A minibinder against a Zixibacteria zinc ribbon protein

A tryptophan in the target's last helix stood at the heart of this site, with side chains from two binder helices gathered around it. The target was a zinc ribbon domain-containing protein from a candidate division Zixibacteria bacterium, and the binder had 88 residues. All structures and binding outcomes here were computed, not measured.

Target sequence: MLNTINCWSCKEEVEVPEKVTRQDECPKCGTPLKCCFHCRFYDKEAYHQCLEPQAEWVRYKEKANFCEYFKYRFAYMEKQEEMPLDTPEARKNAWDSLFED

Starting binder: NLSWEQQLPRRIARVSRKARRKGVTLRSLAKRLAIDRADRKMERLRAAGASDAAKMRLSMNLMIVLTMIDEEVEAFNRRERRTGRHHQ

Here is the predicted structure of the unmutated complex.
């Protein structure tokens, strides 16, 4: 769970090494792991499709890159099939979870 | 203690000033900061041997917060347009 991603190419949940290298590949389909489609900062609606403002533009989101800001978008960071109801209590708990000590 | 309804707008306003200074969008910076914070908390849960349920709750809580951020950024931008403060 903690060290897994959803491969953009084959859609499988795969384990990734903690140390990121440009040569790492999906163990199931061989696509590069260090690419923007696997980065937690990828957002297709953001400027240059990237939430990291200091990163240089990467044209080919599917290809291995040299980005120094790359961090895996772990599977837990993606929307789950079953999401809790969006209630005032759920919002309070979520806020407290992230922003309270 | 302030409620999240009071804290979130204050945080977004603070992040907006930082985003302006850095030349980046408010939405990008606000979301990045929340994601980085969740990652640090997840690392602490892992180090503490937390249950899968606790890790899942943090994941769901991050998704809820990202939604709250999107809504507040939109509201903030509407207020800035109404006051005549224009952004790129």
């Amino acid at each position: 769970m903690l060290n897994t991603i959803n491969c953009w190419s084959c859609k499988e949940e795969v384990e990734v090494p903690e140390k990121v290298t440009r040569q790492d590949e999906c163990p199931k389909c061989g696509t590069p792991l260090k690419c923007c489609f696997h980065c937690r900062f990828y957002d297709k609606e953001a400027y240059h499709q990237c939430l990291e403002p200091q990163a240089e533009w990467v044209r080919y989101k599917e290809k291995a890159n040299f980005c120094e800001y790359f961090k895996y978008r772990f599977a837990y960071m993606e929307k789950q099939e079953e999401m809790p109801l969006d209630t005032p209590e759920a919002r309070k708990n979520a806020w407290d979870s992230l922003f309270e000590d | 203690n302030l409620s999240w309804e009071q804290q979130l707008p204050r945080r977004i306003a603070r992040v907006s000033r930082k985003a302006r200074r850095k030349g980046v969008t408010l939405r990008s910076l606000a979301k990045r900061l929340a994601i980085d914070r969740a990652d640090r908390k997840m690392e602490r849960l892992r180090a503490a041997g937390a249950s899968d349920a606790a890790k899942m709750r943090l994941s769901m809580n991050l998704m809820i917060v990202l939604t709250m951020i999107d809504e507040e950024v939109e509201a903030f931008n509407r207020r800035e347009r109404r006051t005549g403060r224009h952004h790129q």

That tryptophan was Trp95. The binder's first and third helices packed against it, while the second reached the target's Leu98 and Phe99 and its loops around Arg40 and Glu52. Each candidate was built on the parent, the best design up to that point.

T25R rendered the binder more potent in the prediction. Thr25, in a binder loop, had made no steady contact, whereas arginine packed on the target's Tyr47. Its length and flat, charged tip probably suited the aromatic ring. This candidate became the parent.

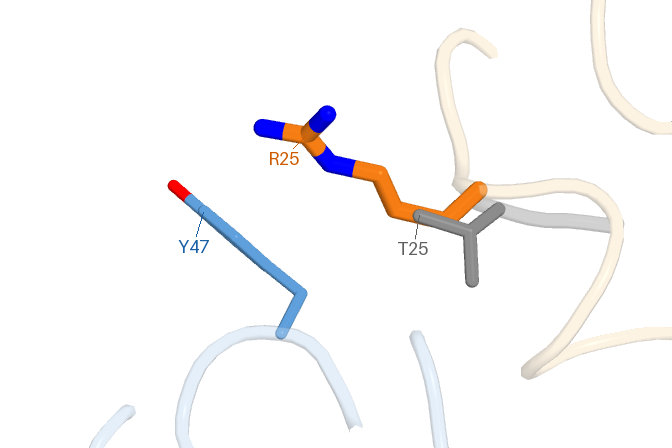
T25R beside the target's Tyr47, with the old side chain gray, the new one orange and target residues blue. Dashes in these pictures mark polar contacts in a single prediction; only those that persist from model to model count as bonds in the text.

When R25S was applied, predicted binding went down. Serine made no steady contact, presumably being too short to reach the target's Tyr47, so Arg25 stayed.

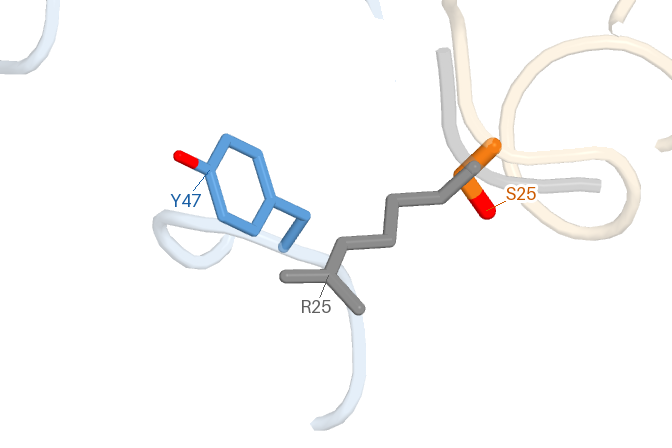
R25S beside the target's Tyr47.

I64T, in the third helix, was classed as reducing predicted affinity and was dropped. Threonine packed on the target's Arg91 and Ala94 just as isoleucine had, but probably offered them less nonpolar surface.

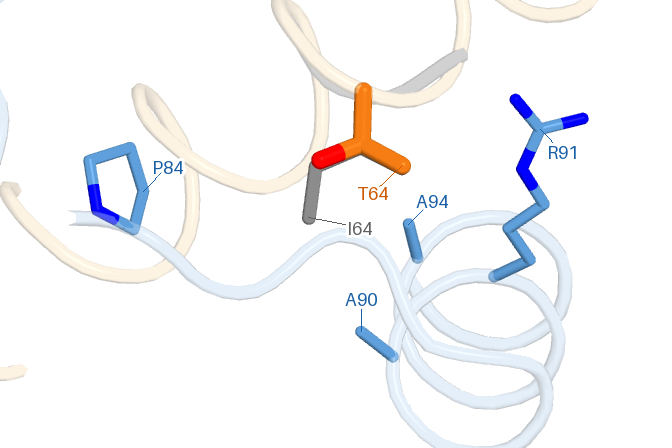
I64T with the target's Pro84, Ala90, Arg91 and Ala94.

V24I amounted to a downgrade in modelled binding and was set aside. Both side chains at this loop position rested on the target's Pro53, so the contacts left the loss unexplained.

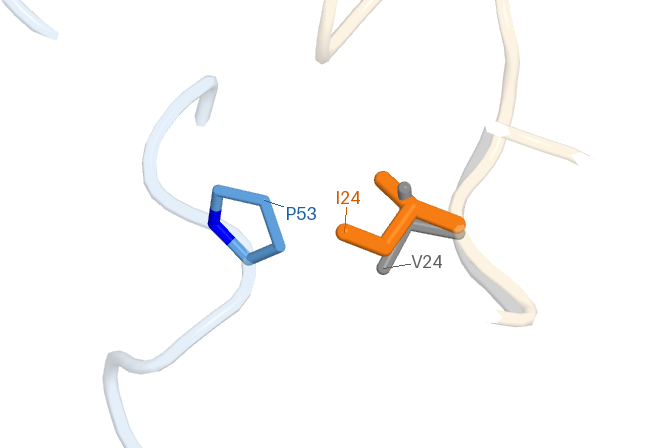
V24I beside the target's Pro53.

M63S made the binder a stronger partner in the model. Met63, in the third helix, had packed on the target's Gln80, and serine hydrogen-bonded to it instead. A polar group may have suited this polar stretch of loop better. The mutation joined Arg25 in the parent.

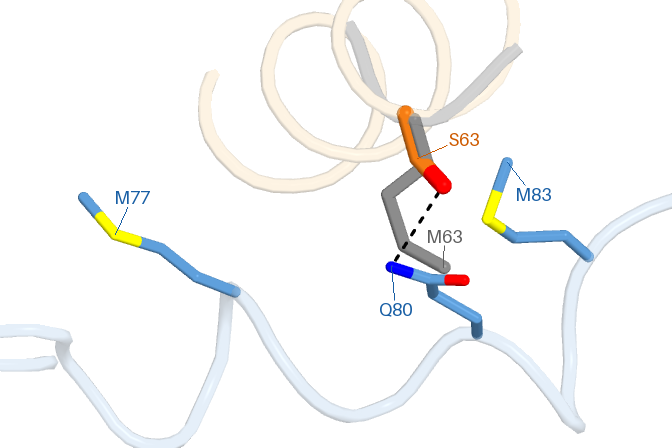
M63S with the target's Met77, Gln80 and Met83.

With R25T, computed binding fell sharply. Restoring the original threonine removed the packing on the target's Tyr47 with no other contact change, good evidence that this contact mattered. The parent kept its arginine.

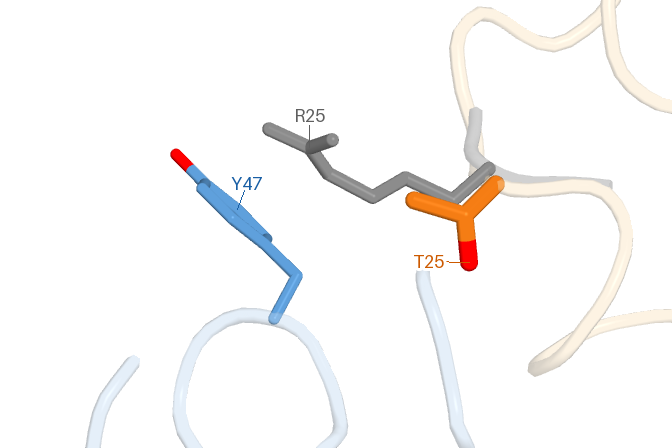
R25T beside the target's Tyr47.

D39S was scored as affinity-reducing in the prediction and was discarded. Asp39, in the second helix, had formed salt bridges with the target's Arg40 and Lys71. Serine managed a hydrogen bond to Arg40, but a neutral hydroxyl was probably a poor substitute for a carboxylate facing positive charges.

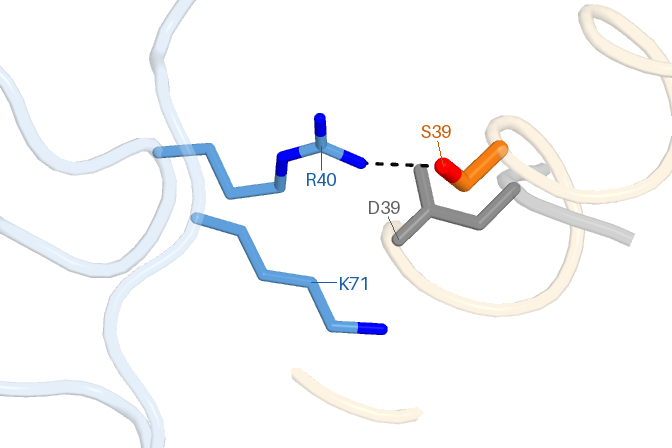
D39S with the target's Arg40 and Lys71.

Q7F came out as a neutral change to predicted binding, so the parent kept Gln7. This first-helix glutamine had both packed on and hydrogen-bonded to the target's Trp95. Phenylalanine only packed, its ring perhaps making up for the missing bond.

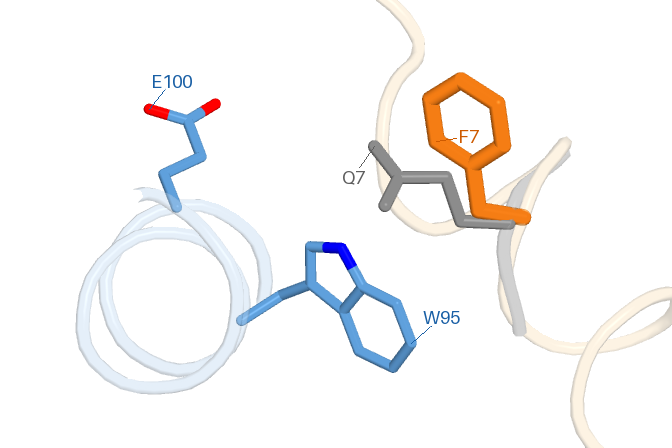
Q7F with the target's Trp95 and Glu100.

M60S left the binder less potent in the model and was not kept. Met60, in the third helix, had lain against the target's Met83, while serine only grazed Gln80. Losing that hydrophobic contact was the likely cost.

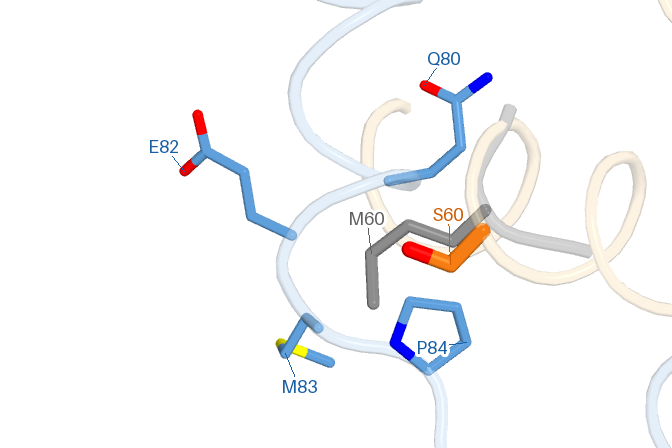
M60S with the target's Gln80, Glu82, Met83 and Pro84.

When S28V/N61V was applied, predicted binding dropped steeply, and the pair was rejected. In the second helix, Val28 kept serine's contact with the target's Leu51 and added Pro53. In the third, Val61 still packed on the target's Ala94 and Ser97 and gained Leu98, but lost asparagine's hydrogen bond to Ser97. That loss, or valine's modest helix propensity, could have contributed, but neither mutation was tested alone.

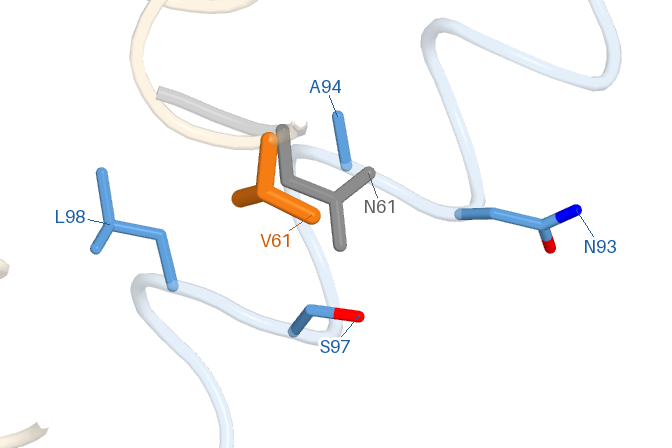
N61V with the target's Asn93, Ala94, Ser97 and Leu98.

L29Y fell among the mutations that lowered computed affinity, and Leu29 stayed. Leucine and tyrosine both packed on the target's Pro53 from the second helix. The larger ring found no new partner, and the contacts gave no clear reason for the decline.

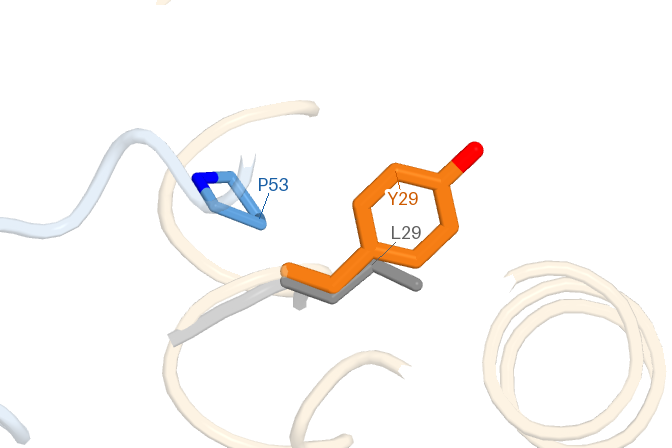
L29Y beside the target's Pro53.

I64L/M68L was an upgrade to predicted binding. In the third helix, Leu64 kept the target's Arg91 and Ala94 and added Ala90, while Leu68 kept Arg91 but gave up methionine's contact with Trp95. The binder's Arg11 and Val65 now packed on that tryptophan. The helices may have fitted together more snugly, though neither leucine could be credited alone. Both entered the parent.

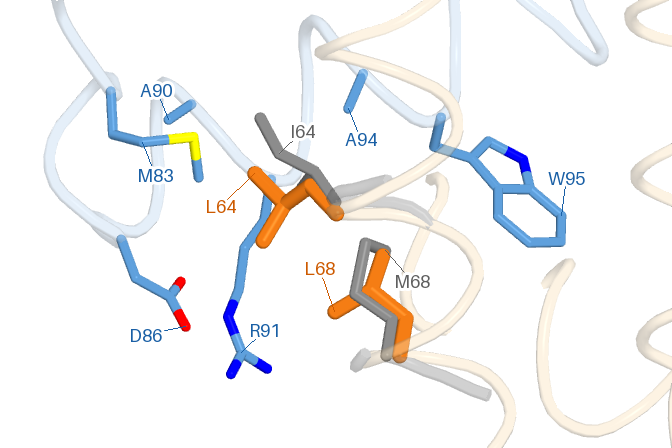
I64L/M68L with the target's Met83, Asp86, Ala90, Arg91, Ala94 and Trp95.

R11W rendered the binder far less potent in the prediction and was dropped. Like arginine, tryptophan packed on the target's Trp95 and Phe99 from the first helix, but the binder's Val65 lost its contact with Trp95. The rigid ring may have crowded a space that flexible arginine could share.

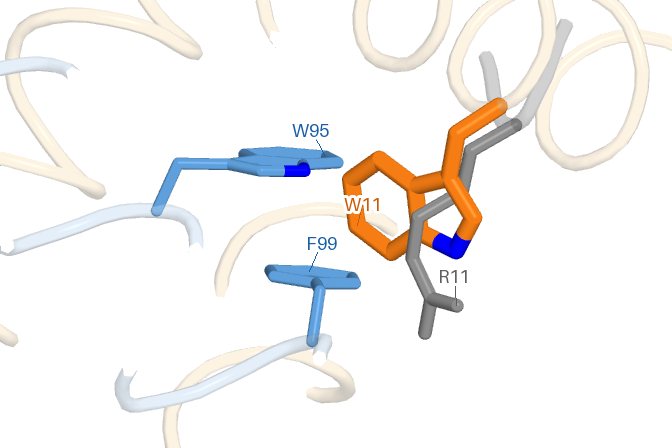
R11W with the target's Trp95 and Phe99.

With R37M, modelled binding went down, and Arg37 stayed. This second-helix arginine had packed on the target's Phe99 and hydrogen-bonded to the backbone of Leu98. Methionine packed on both residues without the bond, and apparently that packing was not enough to compensate.

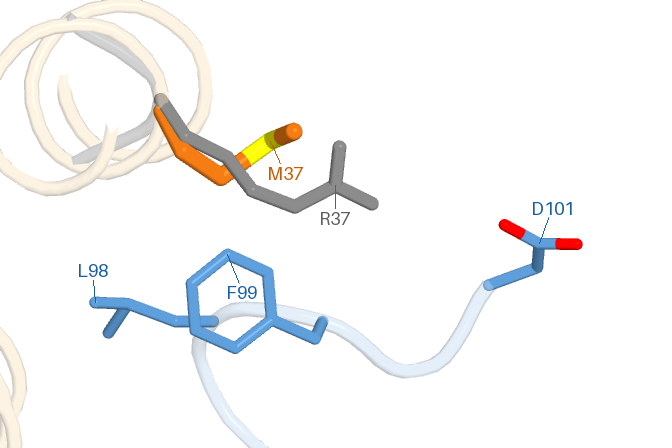
R37M with the target's Leu98, Phe99 and Asp101.

R25W was classed as strongly reducing predicted affinity and was discarded. Tryptophan scarcely met the target's Tyr47, where arginine had packed, and the binder's Asp39 lost its salt bridge to the target's Lys71. As with serine and threonine, the failure to engage Tyr47 seemed the common thread.

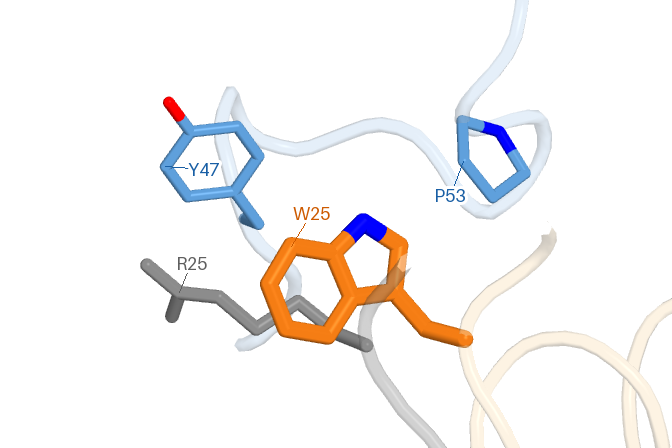
R25W with the target's Tyr47 and Pro53.

V65W proved a large downgrade in computed binding and was rejected. Val65, in the third helix, had nestled against the target's Ala94, Trp95 and Leu98. Tryptophan lost Ala94, while the binder's Gln7 lost its hydrogen bond to Trp95 and Arg11 its packing there. The side chain was probably too big for the space.

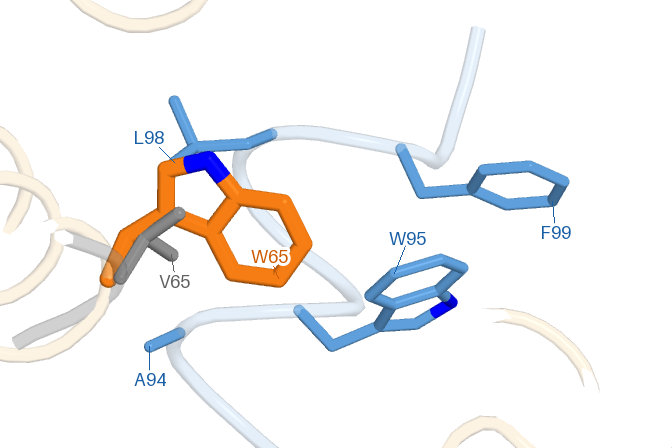
V65W with the target's Ala94, Trp95, Leu98 and Phe99.

E71K left the binder about equally potent in the model, so Glu71 stayed. This third-helix glutamate had formed a salt bridge with the target's Arg91, and lysine made one with Asp86 instead. With both charges nearby on the target, either sign could apparently find a partner.

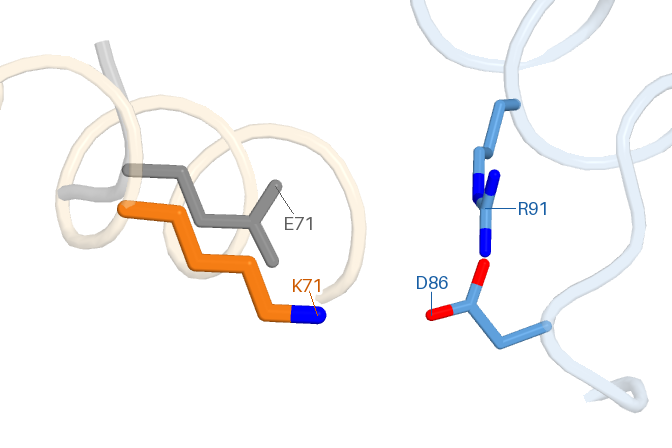
E71K with the target's Asp86 and Arg91.

When R37Y was applied, predicted binding stayed roughly flat, and the parent was unchanged. Like methionine, tyrosine packed on the target's Leu98 and Phe99 without the backbone hydrogen bond. Its broad ring may have compensated better, as may a new salt bridge from the binder's Lys41 to the target's Asp101.

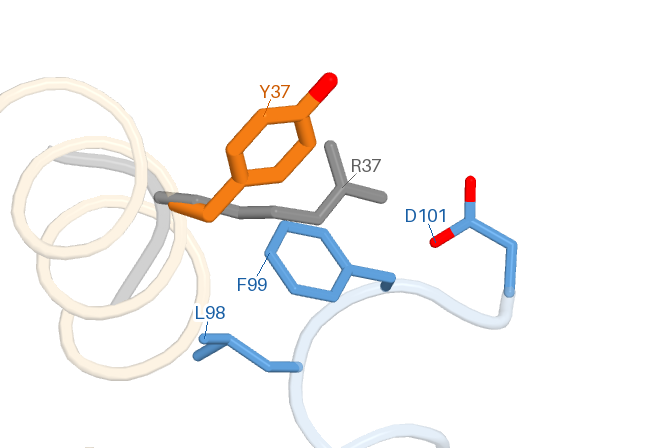
R37Y with the target's Leu98, Phe99 and Asp101.

S63R was classed as enhancing predicted affinity and was kept. In this parent, Ser63 only brushed the target's Gln80, whereas arginine hydrogen-bonded to the backbone of Lys79 and packed on Met83. The binder's Arg37 also gained a salt bridge to the target's Asp101. Arginine plausibly combined methionine's reach with serine's ability to hydrogen-bond.

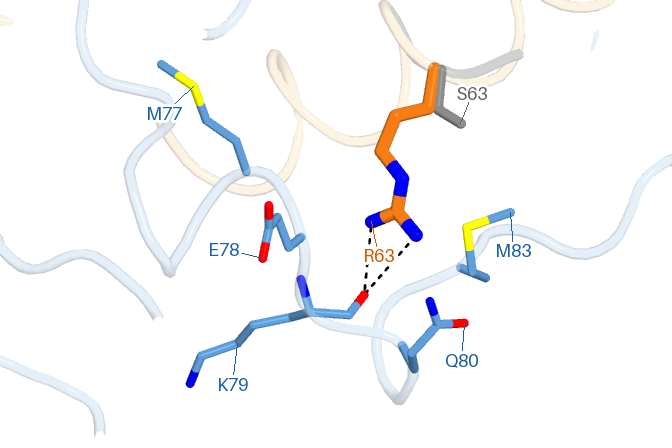
S63R with the target's Met77, Glu78, Lys79, Gln80 and Met83.

That candidate was the best overall. It differed from the start by T25R/M63R/I64L/M68L and was predicted to bind far better, with a confidently modelled interface.

Final binder: NLSWEQQLPRRIARVSRKARRKGVRLRSLAKRLAIDRADRKMERLRAAGASDAAKMRLSMNLRLVLTLIDEEVEAFNRRERRTGRHHQ

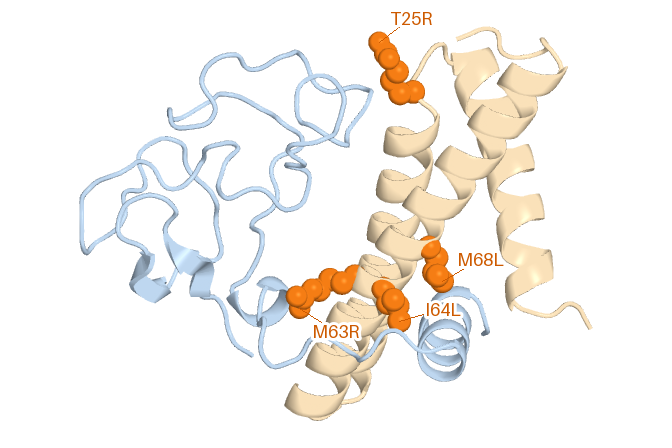
The whole final complex, with the target pale blue, the binder pale orange and the side chains that differ from the start as orange spheres.

Taken together, the predictions favored a close, uncrowded fit around the target's Trp95, Leu98 and Phe99. The binder supplied it through Trp4, Gln7, Leu8, a flexible Arg11 and a compact Val65, with leucines at 64 and 68, tested only as a pair, covering the target's Arg91. Binder position 37 did best with arginine or tyrosine. Along the target's loops, the predictions favored arginine at binder position 25 for Tyr47, an acid at 39 for Arg40 and Lys71, methionine at 60 for the stretch around Met83, and a long hydrogen-bond donor at 63 for the Lys79 backbone. Position 7 tolerated phenylalanine, and 71 took either charge.

They disfavored tryptophan at binder positions 11, 25 and 65, small polar residues at 25, 39, 60 and 64, methionine at 37, the larger side chains tried at 24 and 29, and valines at 28 and 61 together.